# Tuning a nanobody against a DUF1127 protein

The target is a DUF1127 domain-containing protein from Rhodobacterales, or possibly one domain of it, and the binder is a nanobody. Every structure and effect on binding here is a model's educated guess, and none has been measured.

Target sequence: MSISSTHNDTALGDLKHKFASAFQTIAESWNTYRRKRQAYTTTFAELAGLSARDLADLGFSRGDIRRVAREAAEMV

Starting nanobody: QVQLQESGGGLVQAGGSLRLSCAASGRTSGILTMGWFRQAPGKEREFVAAVNLLGGNTYYADSVKGRFTISRDNAKNTVFLQMNSLKPEDTAVYYCAGSTQLSGWRTAESYNYWGKGTQVTVSS

Predicted structure:
Amino acid sequence: MSISSTHNDTALGDLKHKFASAFQTIAESWNTYRRKRQAYTTTFAELAGLSARDLADLGFSRGDIRRVAREAAEMV
Amino acid sequence: QVQLQESGGGLVQAGGSLRLSCAASGRTSGILTMGWFRQAPGKEREFVAAVNLLGGNTYYADSVKGRFTISRDNAKNTVFLQMNSLKPEDTAVYYCAGSTQLSGWRTAESYNYWGKGTQVTVSS
């Protein structure tokens, strides 16, 4: 009785470990995606709220905002 | 957690030079601006220099323009402050700072992370 249960539990435990590993990998990928998306959105909002003069002081024009926000996301 | 560590401070004669380094470690992703501030005894902390880590633009306080140069390495985890033509008035504790913003580089309140500081003393 316990030998059969132990054998089935060991095989199930191996499957659960593999699934837990996969979930951790997916969670890490999702967290990376979220951080990059947040960096994009945050930088975009910062730059969109600046005057043309303040943007120029940073070296940017309005046409640069999306590119710069994307570059900020790539740094995370 | 981000950690900033300054180095390169010390005693130097007026007219001399020093190069400060600031190494950033930990979760440095998201830092877009690195800067240097200084505080002399009895005075307010003041802006010295900053660099934009995306475009590489640099900014300087008027009191140091032409004498100090801020730069960074290609990995963007280390910034430097080359201080030339030092004057006794440059004597202060120099702090490295990091910000998650591109704007507001002149204002200490815009910086999220701070080093412990390194003493620079310029004798006459």

Residues are numbered sequentially along each chain, without an antibody numbering scheme.

The starting design meets a largely helical surface with all three binding loops. In CDR1, S29 and L32 rest on the target's V76 and A72. In CDR2, L54 lies against target E71, A72 and M75, while N57 and Y59 hydrogen-bond to the backbone of target L58 and D57. In CDR3, L102 and S103 hydrogen-bond to target E46, and L102, S103 and W105 lean on target L47, L50 and L58, respectively.

Mutations are always in the nanobody. Each candidate is built from and compared with the reference, the best design so far.

## 1. R27E and S103L

Problem: R27 has no steady target contact, while S103 hydrogen-bonds to target E46 and touches L50. Is R27E with S103L predicted to gain affinity?

Solution: No, predicted affinity falls sharply, and the model cannot place the nanobody confidently. Leucine has no hydroxyl to offer E46, which may matter, but the charge reversal at 27 could also contribute.

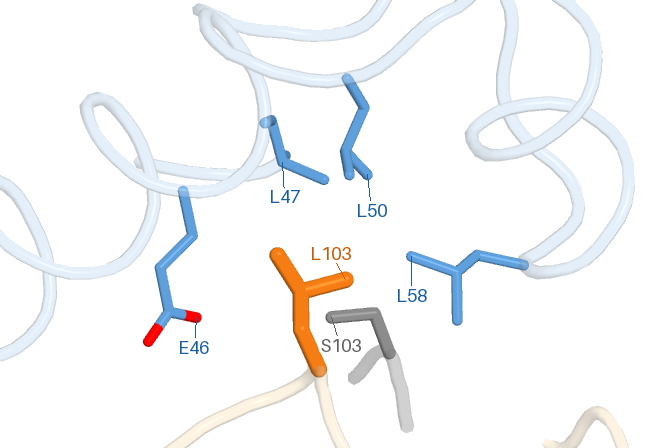
S103L near target E46, L47, L50 and L58, with the old side chain gray, the new one orange and the target's residues blue. Only one of the repeated predictions is pictured each time, with dashes for its possible hydrogen bonds; only those that persist from model to model count as bonds in the text.

## 2. L54K

Problem: L54 lies against target E71, A72 and M75. Up, down, or flat: predicted binding after L54K?

Solution: Far down, with no reliable pose. Lysine might in principle pair with E71, but its charge probably suits the neighboring alanine and methionine poorly.

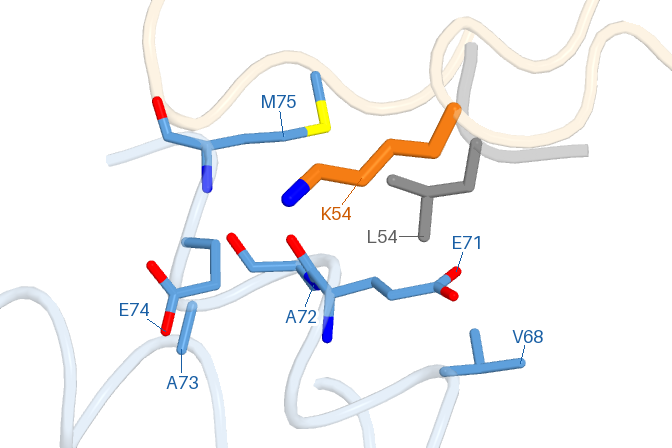
L54K laid onto the earlier design's pose, near target V68, E71, A72 and M75.

## 3. L102R

Problem: L102 packs against target L47 and hydrogen-bonds to E46 through its own backbone. Would L102R make the binder better?

Solution: Probably not; it looks much worse in the model, which finds no convincing docking. A long, charged arginine is likely a poor substitute in a contact between leucines.

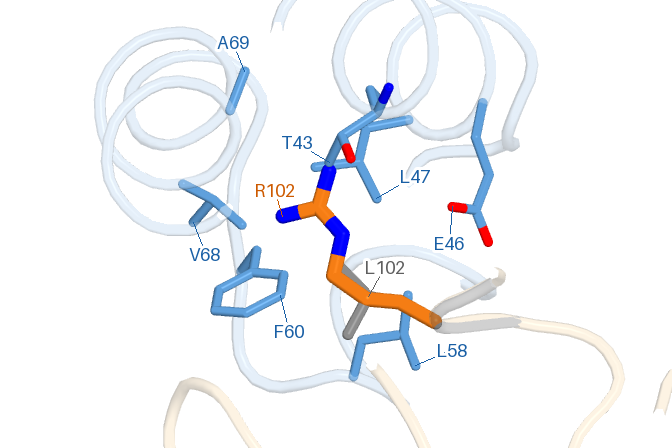
L102R laid onto the earlier design's pose, near target E46, L47, L58 and F60.

## 4. L54A and L102W

Problem: L54 covers target E71, A72 and M75, and L102 meets E46 and L47. Is L54A with L102W a computed gain in affinity?

Solution: No, it is a large predicted loss, and the pose becomes uncertain. Alanine may leave a gap and tryptophan may crowd its site, but the two effects cannot be separated.

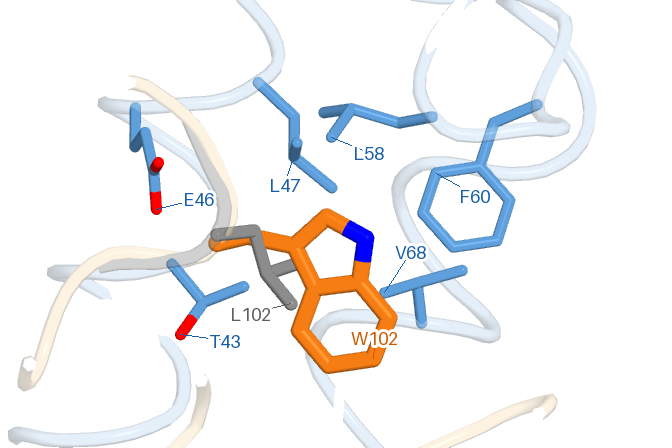
L102W laid onto the earlier design's pose, near target E46, L47, L58 and F60.

## 5. L54I and Q101L

Problem: L54 sits on target E71, A72 and M75, while Q101 in CDR3 only grazes E46. Does modelled binding go up, down or stay flat after L54I with Q101L?

Solution: Far down, and no trustworthy pose emerges. Isoleucine moves the side chain's branch point, and leucine removes a polar group beside an acid. This candidate cannot show which matters.

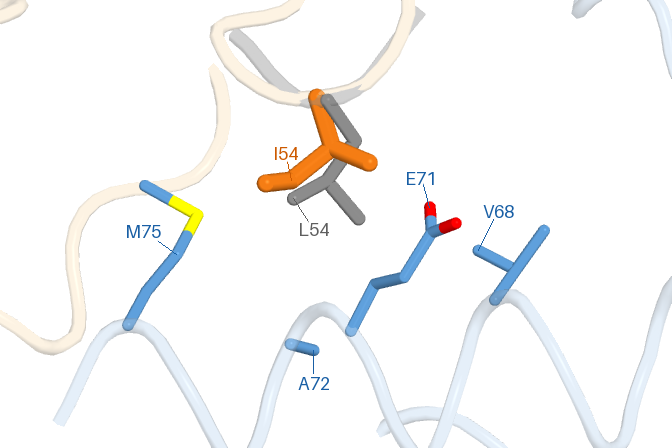
L54I laid onto the earlier design's pose, near target V68, E71, A72 and M75.

## 6. L102I

Problem: L102 contacts target E46 and L47. Would its isomer, in L102I, make the binder better?

Solution: Probably not; the prediction is much worse, with no dependable placement. Size and hydrophobicity are preserved, so shape seems to matter. Branching next to the backbone may disturb the packing or the hydrogen bond to E46.

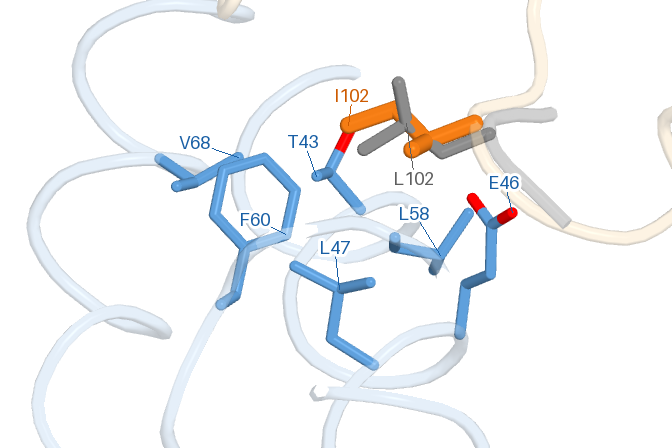
L102I near target T43, E46, L47 and F60.

## 7. Y59W and L102D

Problem: Y59 hydrogen-bonds to the backbone of target D57, and L102 contacts E46 and L47. Is Y59W with L102D expected to raise affinity?

Solution: No, expected affinity drops steeply, and the docking is unresolved. Tryptophan lacks tyrosine's hydroxyl, while aspartate brings negative charge close to E46 and a hydrophobic surface. Either could be responsible.

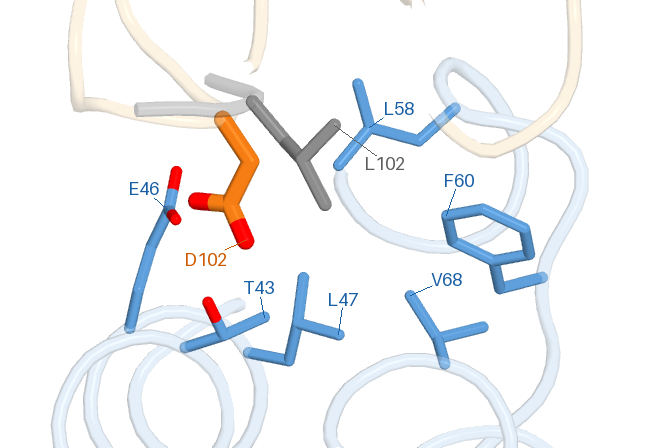
L102D laid onto the earlier design's pose, near target E46, L47, L58 and F60.

## 8. Y59N

Problem: Y59 reaches the backbone of target D57. Up, down, or flat: computed binding after Y59N?

Solution: Down by a wide margin, without a confident pose. Asparagine can form hydrogen bonds, but it is probably too short to stand in for tyrosine.

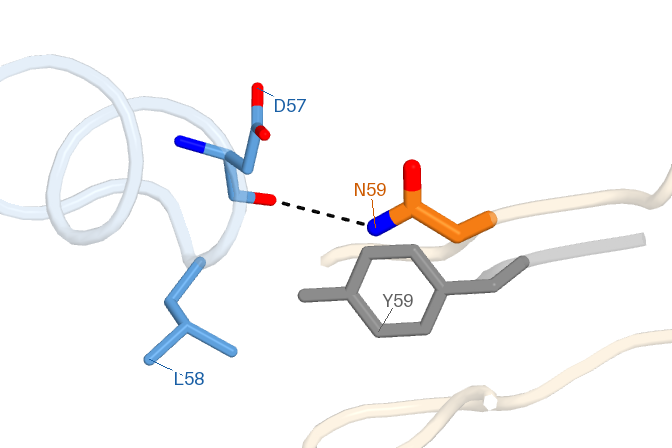
Y59N near target D57 and L58.

## 9. R27K

Problem: R27 in CDR1 has no lasting contact with the target. Would R27K make the binder better?

Solution: Probably not; it looks about the same in the model, so the reference stays. K27 makes no steady contact either, and keeping the charge at an unengaged position presumably changes little.

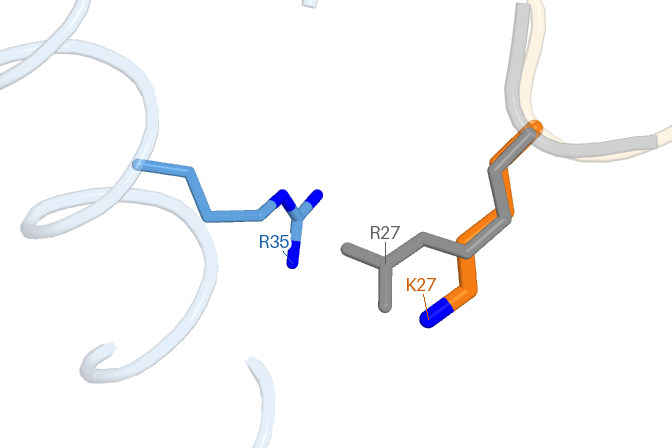
R27K with target R35.

## 10. L53N

Problem: L53 in CDR2 just brushes target M75. Is L53N a gain-of-affinity mutation in the model?

Solution: No, it reduces predicted affinity. N53 actually packs against M75, so the contacts do not explain the loss. A polar amide may simply suit methionine less well.

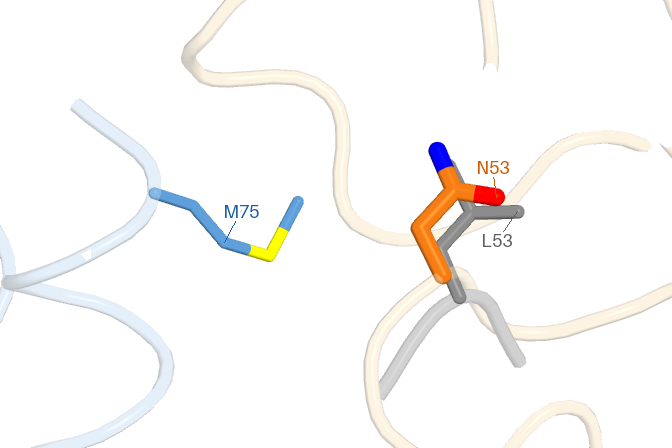
L53N beside target M75.

## 11. L102P

Problem: L102 offers its backbone to target E46 and its side chain to L47. Is predicted binding up, down or flat after L102P?

Solution: Steeply down, and the model settles on no clear pose. Proline lacks a backbone NH and constrains the loop, which likely spoils the fit at E46.

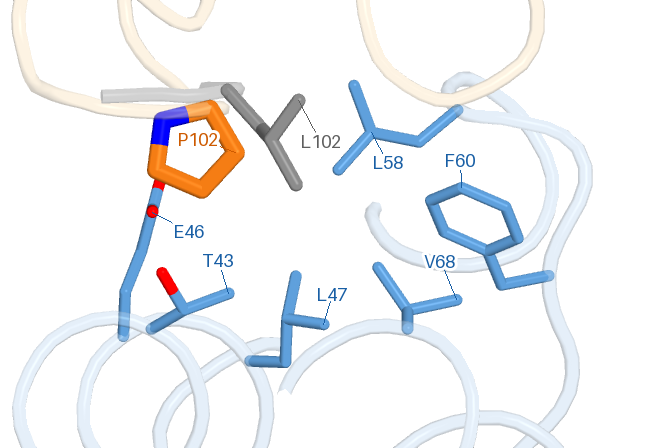
L102P laid onto the earlier design's pose, near target T43, E46 and L47.

## 12. S103T

Problem: S103 hydrogen-bonds to target E46 through both backbone and side chain, and touches L50. Would S103T make the binder better?

Solution: Probably not; modelled binding is far worse and the placement unreliable. Threonine keeps the hydroxyl, so its extra methyl may crowd the site or turn that hydroxyl away from E46.

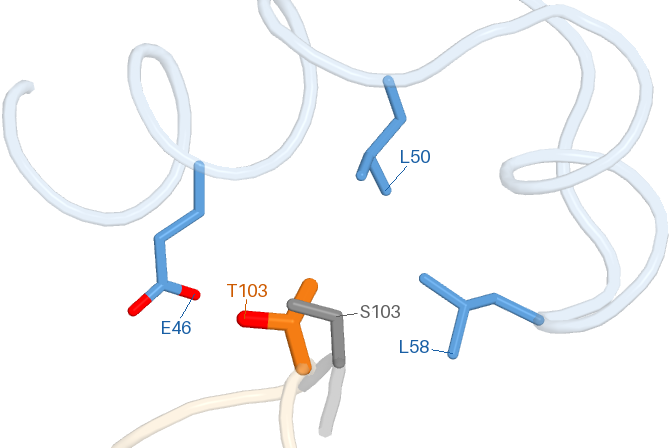
S103T near target E46, L50 and L58.

## 13. N52S and Y59D

Problem: N52 in CDR2 lightly touches target L58 and F60, and Y59 bonds to the backbone of D57. Is N52S with Y59D predicted to gain affinity?

Solution: No, the predicted loss is large, with no credible docking. Aspartate is short, like the asparagine in candidate 8, and may also repel D57. The part played by N52S is unknown.

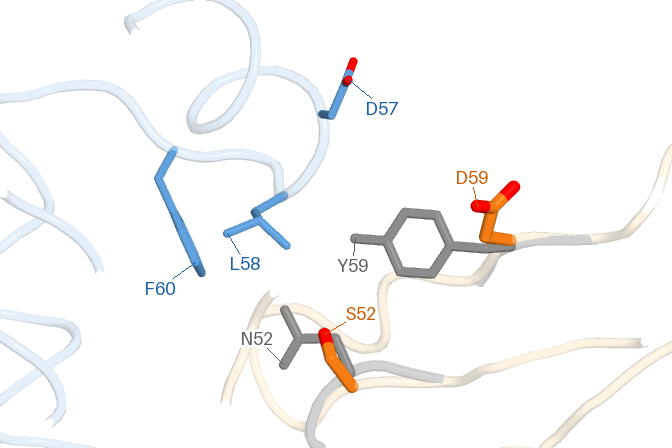
Y59D and N52S laid onto the earlier design's pose, near target D57, L58 and F60.

## 14. G55N and Q101R

Problem: G55 in CDR2 has no steady target contact, and Q101 only skims E46. Up, down, or flat: expected binding after G55N with Q101R?

Solution: Up, and this candidate becomes the reference, carrying both mutations forward. N55 hydrogen-bonds to the backbone of target L58, while R101 packs against E46 and forms a salt bridge with it. Both plausibly help by engaging polar groups from previously underused positions, but neither is tested alone.

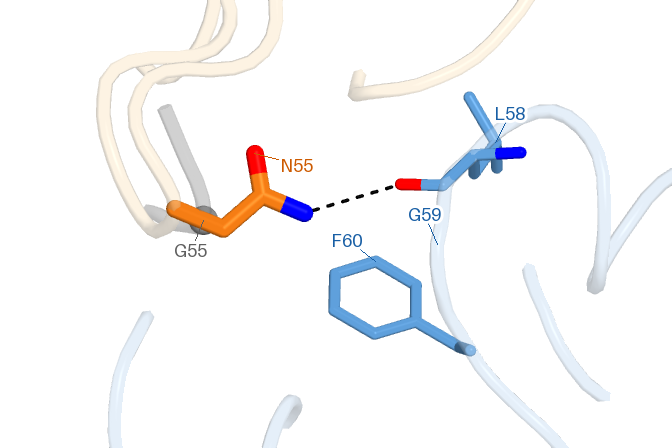
G55N near target L58, G59 and F60.

## 15. L102H

Problem: In the new reference, L102 still contacts target E46 and L47. Would L102H make the binder better?

Solution: Probably not; it looks far worse in the prediction, and the pose is in doubt. A flat, polar ring presumably cannot reproduce leucine's fit against L47, even with N55 and R101 present.

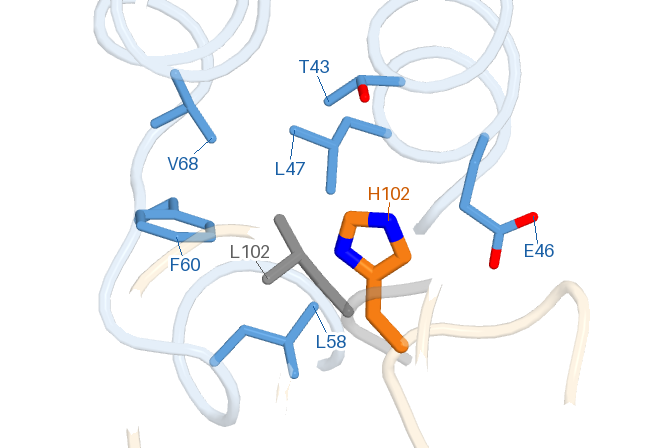
L102H near target E46, L47, L58 and F60.

## 16. S29Y and S103Y

Problem: S29 rests on target V76, and S103 bonds to E46 and touches L50. Does S29Y with S103Y gain computed affinity?

Solution: No, computed affinity is much lower. Y29 touches target R35 as well as V76. Y103 keeps the backbone bond to E46, packs against E46, L50, D54 and L58, and hydrogen-bonds to D54. The wider contact does not explain the decline. Losing serine's side-chain bond to E46 may matter, though S29Y could share the blame.

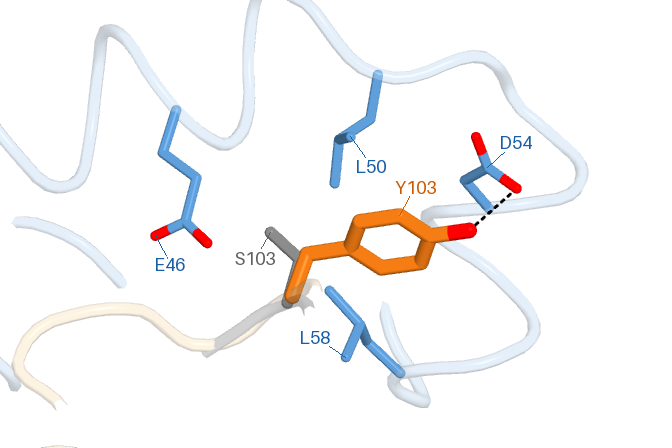
S103Y near target E46, L50, D54 and L58.

## 17. L102W and S103D

Problem: L102 and S103 both bond to target E46, and rest on L47 and L50 respectively. Is modelled binding up, down or flat after L102W with S103D?

Solution: Far down, with no secure placement. Tryptophan may be too bulky and aspartate may repel E46, but their contributions are not separated.

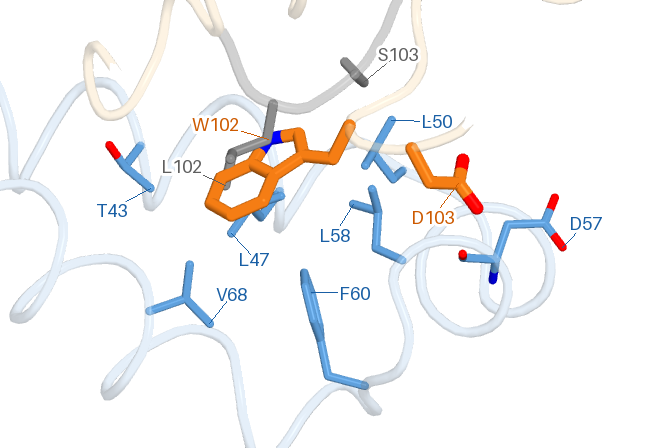
L102W and S103D near target L47, L50, L58 and F60.

## 18. L54I

Problem: L54 packs against target E71, A72 and M75. Would L54I, alone on the current reference, make the binder better?

Solution: Probably, yes; predicted binding improves, and this becomes the reference. I54 keeps E71 but trades A72 and M75 for target F60 and V68, a hydrophobic patch that seems to suit its shape. Candidate 5 had this mutation too, but with L101 and G55, so its poor showing may reflect Q101L or the different loop context.

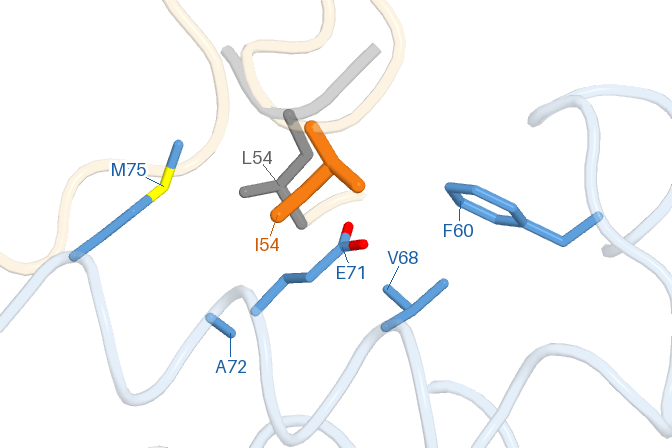
L54I near target F60, V68, E71, A72 and M75.

## What this target wants from a binder

The best design is candidate 18, carrying L54I, G55N and Q101R. Its modelled interface is confident, and it is predicted to bind far better than the start.

Final nanobody: QVQLQESGGGLVQAGGSLRLSCAASGRTSGILTMGWFRQAPGKEREFVAAVNLINGNTYYADSVKGRFTISRDNAKNTVFLQMNSLKPEDTAVYYCAGSTRLSGWRTAESYNYWGKGTQVTVSS

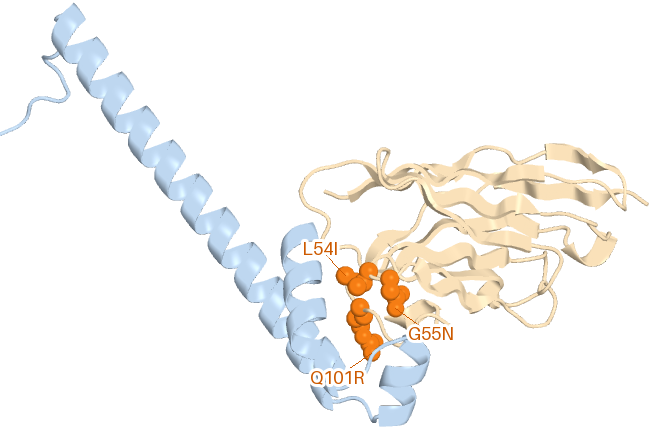
The final complex, with the target pale blue, the nanobody pale orange and the side chains that differ from the start as orange spheres.

In CDR3, the predictions favor leucine at 102 against target L47 and serine at 103 against L50, both hydrogen-bonded to E46. Arginine at 101, introduced together with N55, also packs against E46, although its salt bridge is not seen in the final model.

In CDR2, they favor polar side chains that reach the target's backbone: N55 and N57 for L58, and the long Y59 for D57. Hydrophobic residues supply the packing, with I54 on target F60, V68 and E71, L53 on M75, and CDR1's L32 on A72.

The predictions argue against lysine at 54, asparagine at 53 and short side chains at 59. Above all, they favor leaving 102 and 103 alone: every candidate that changes either is predicted to bind far worse, even with swaps as mild as L102I and S103T.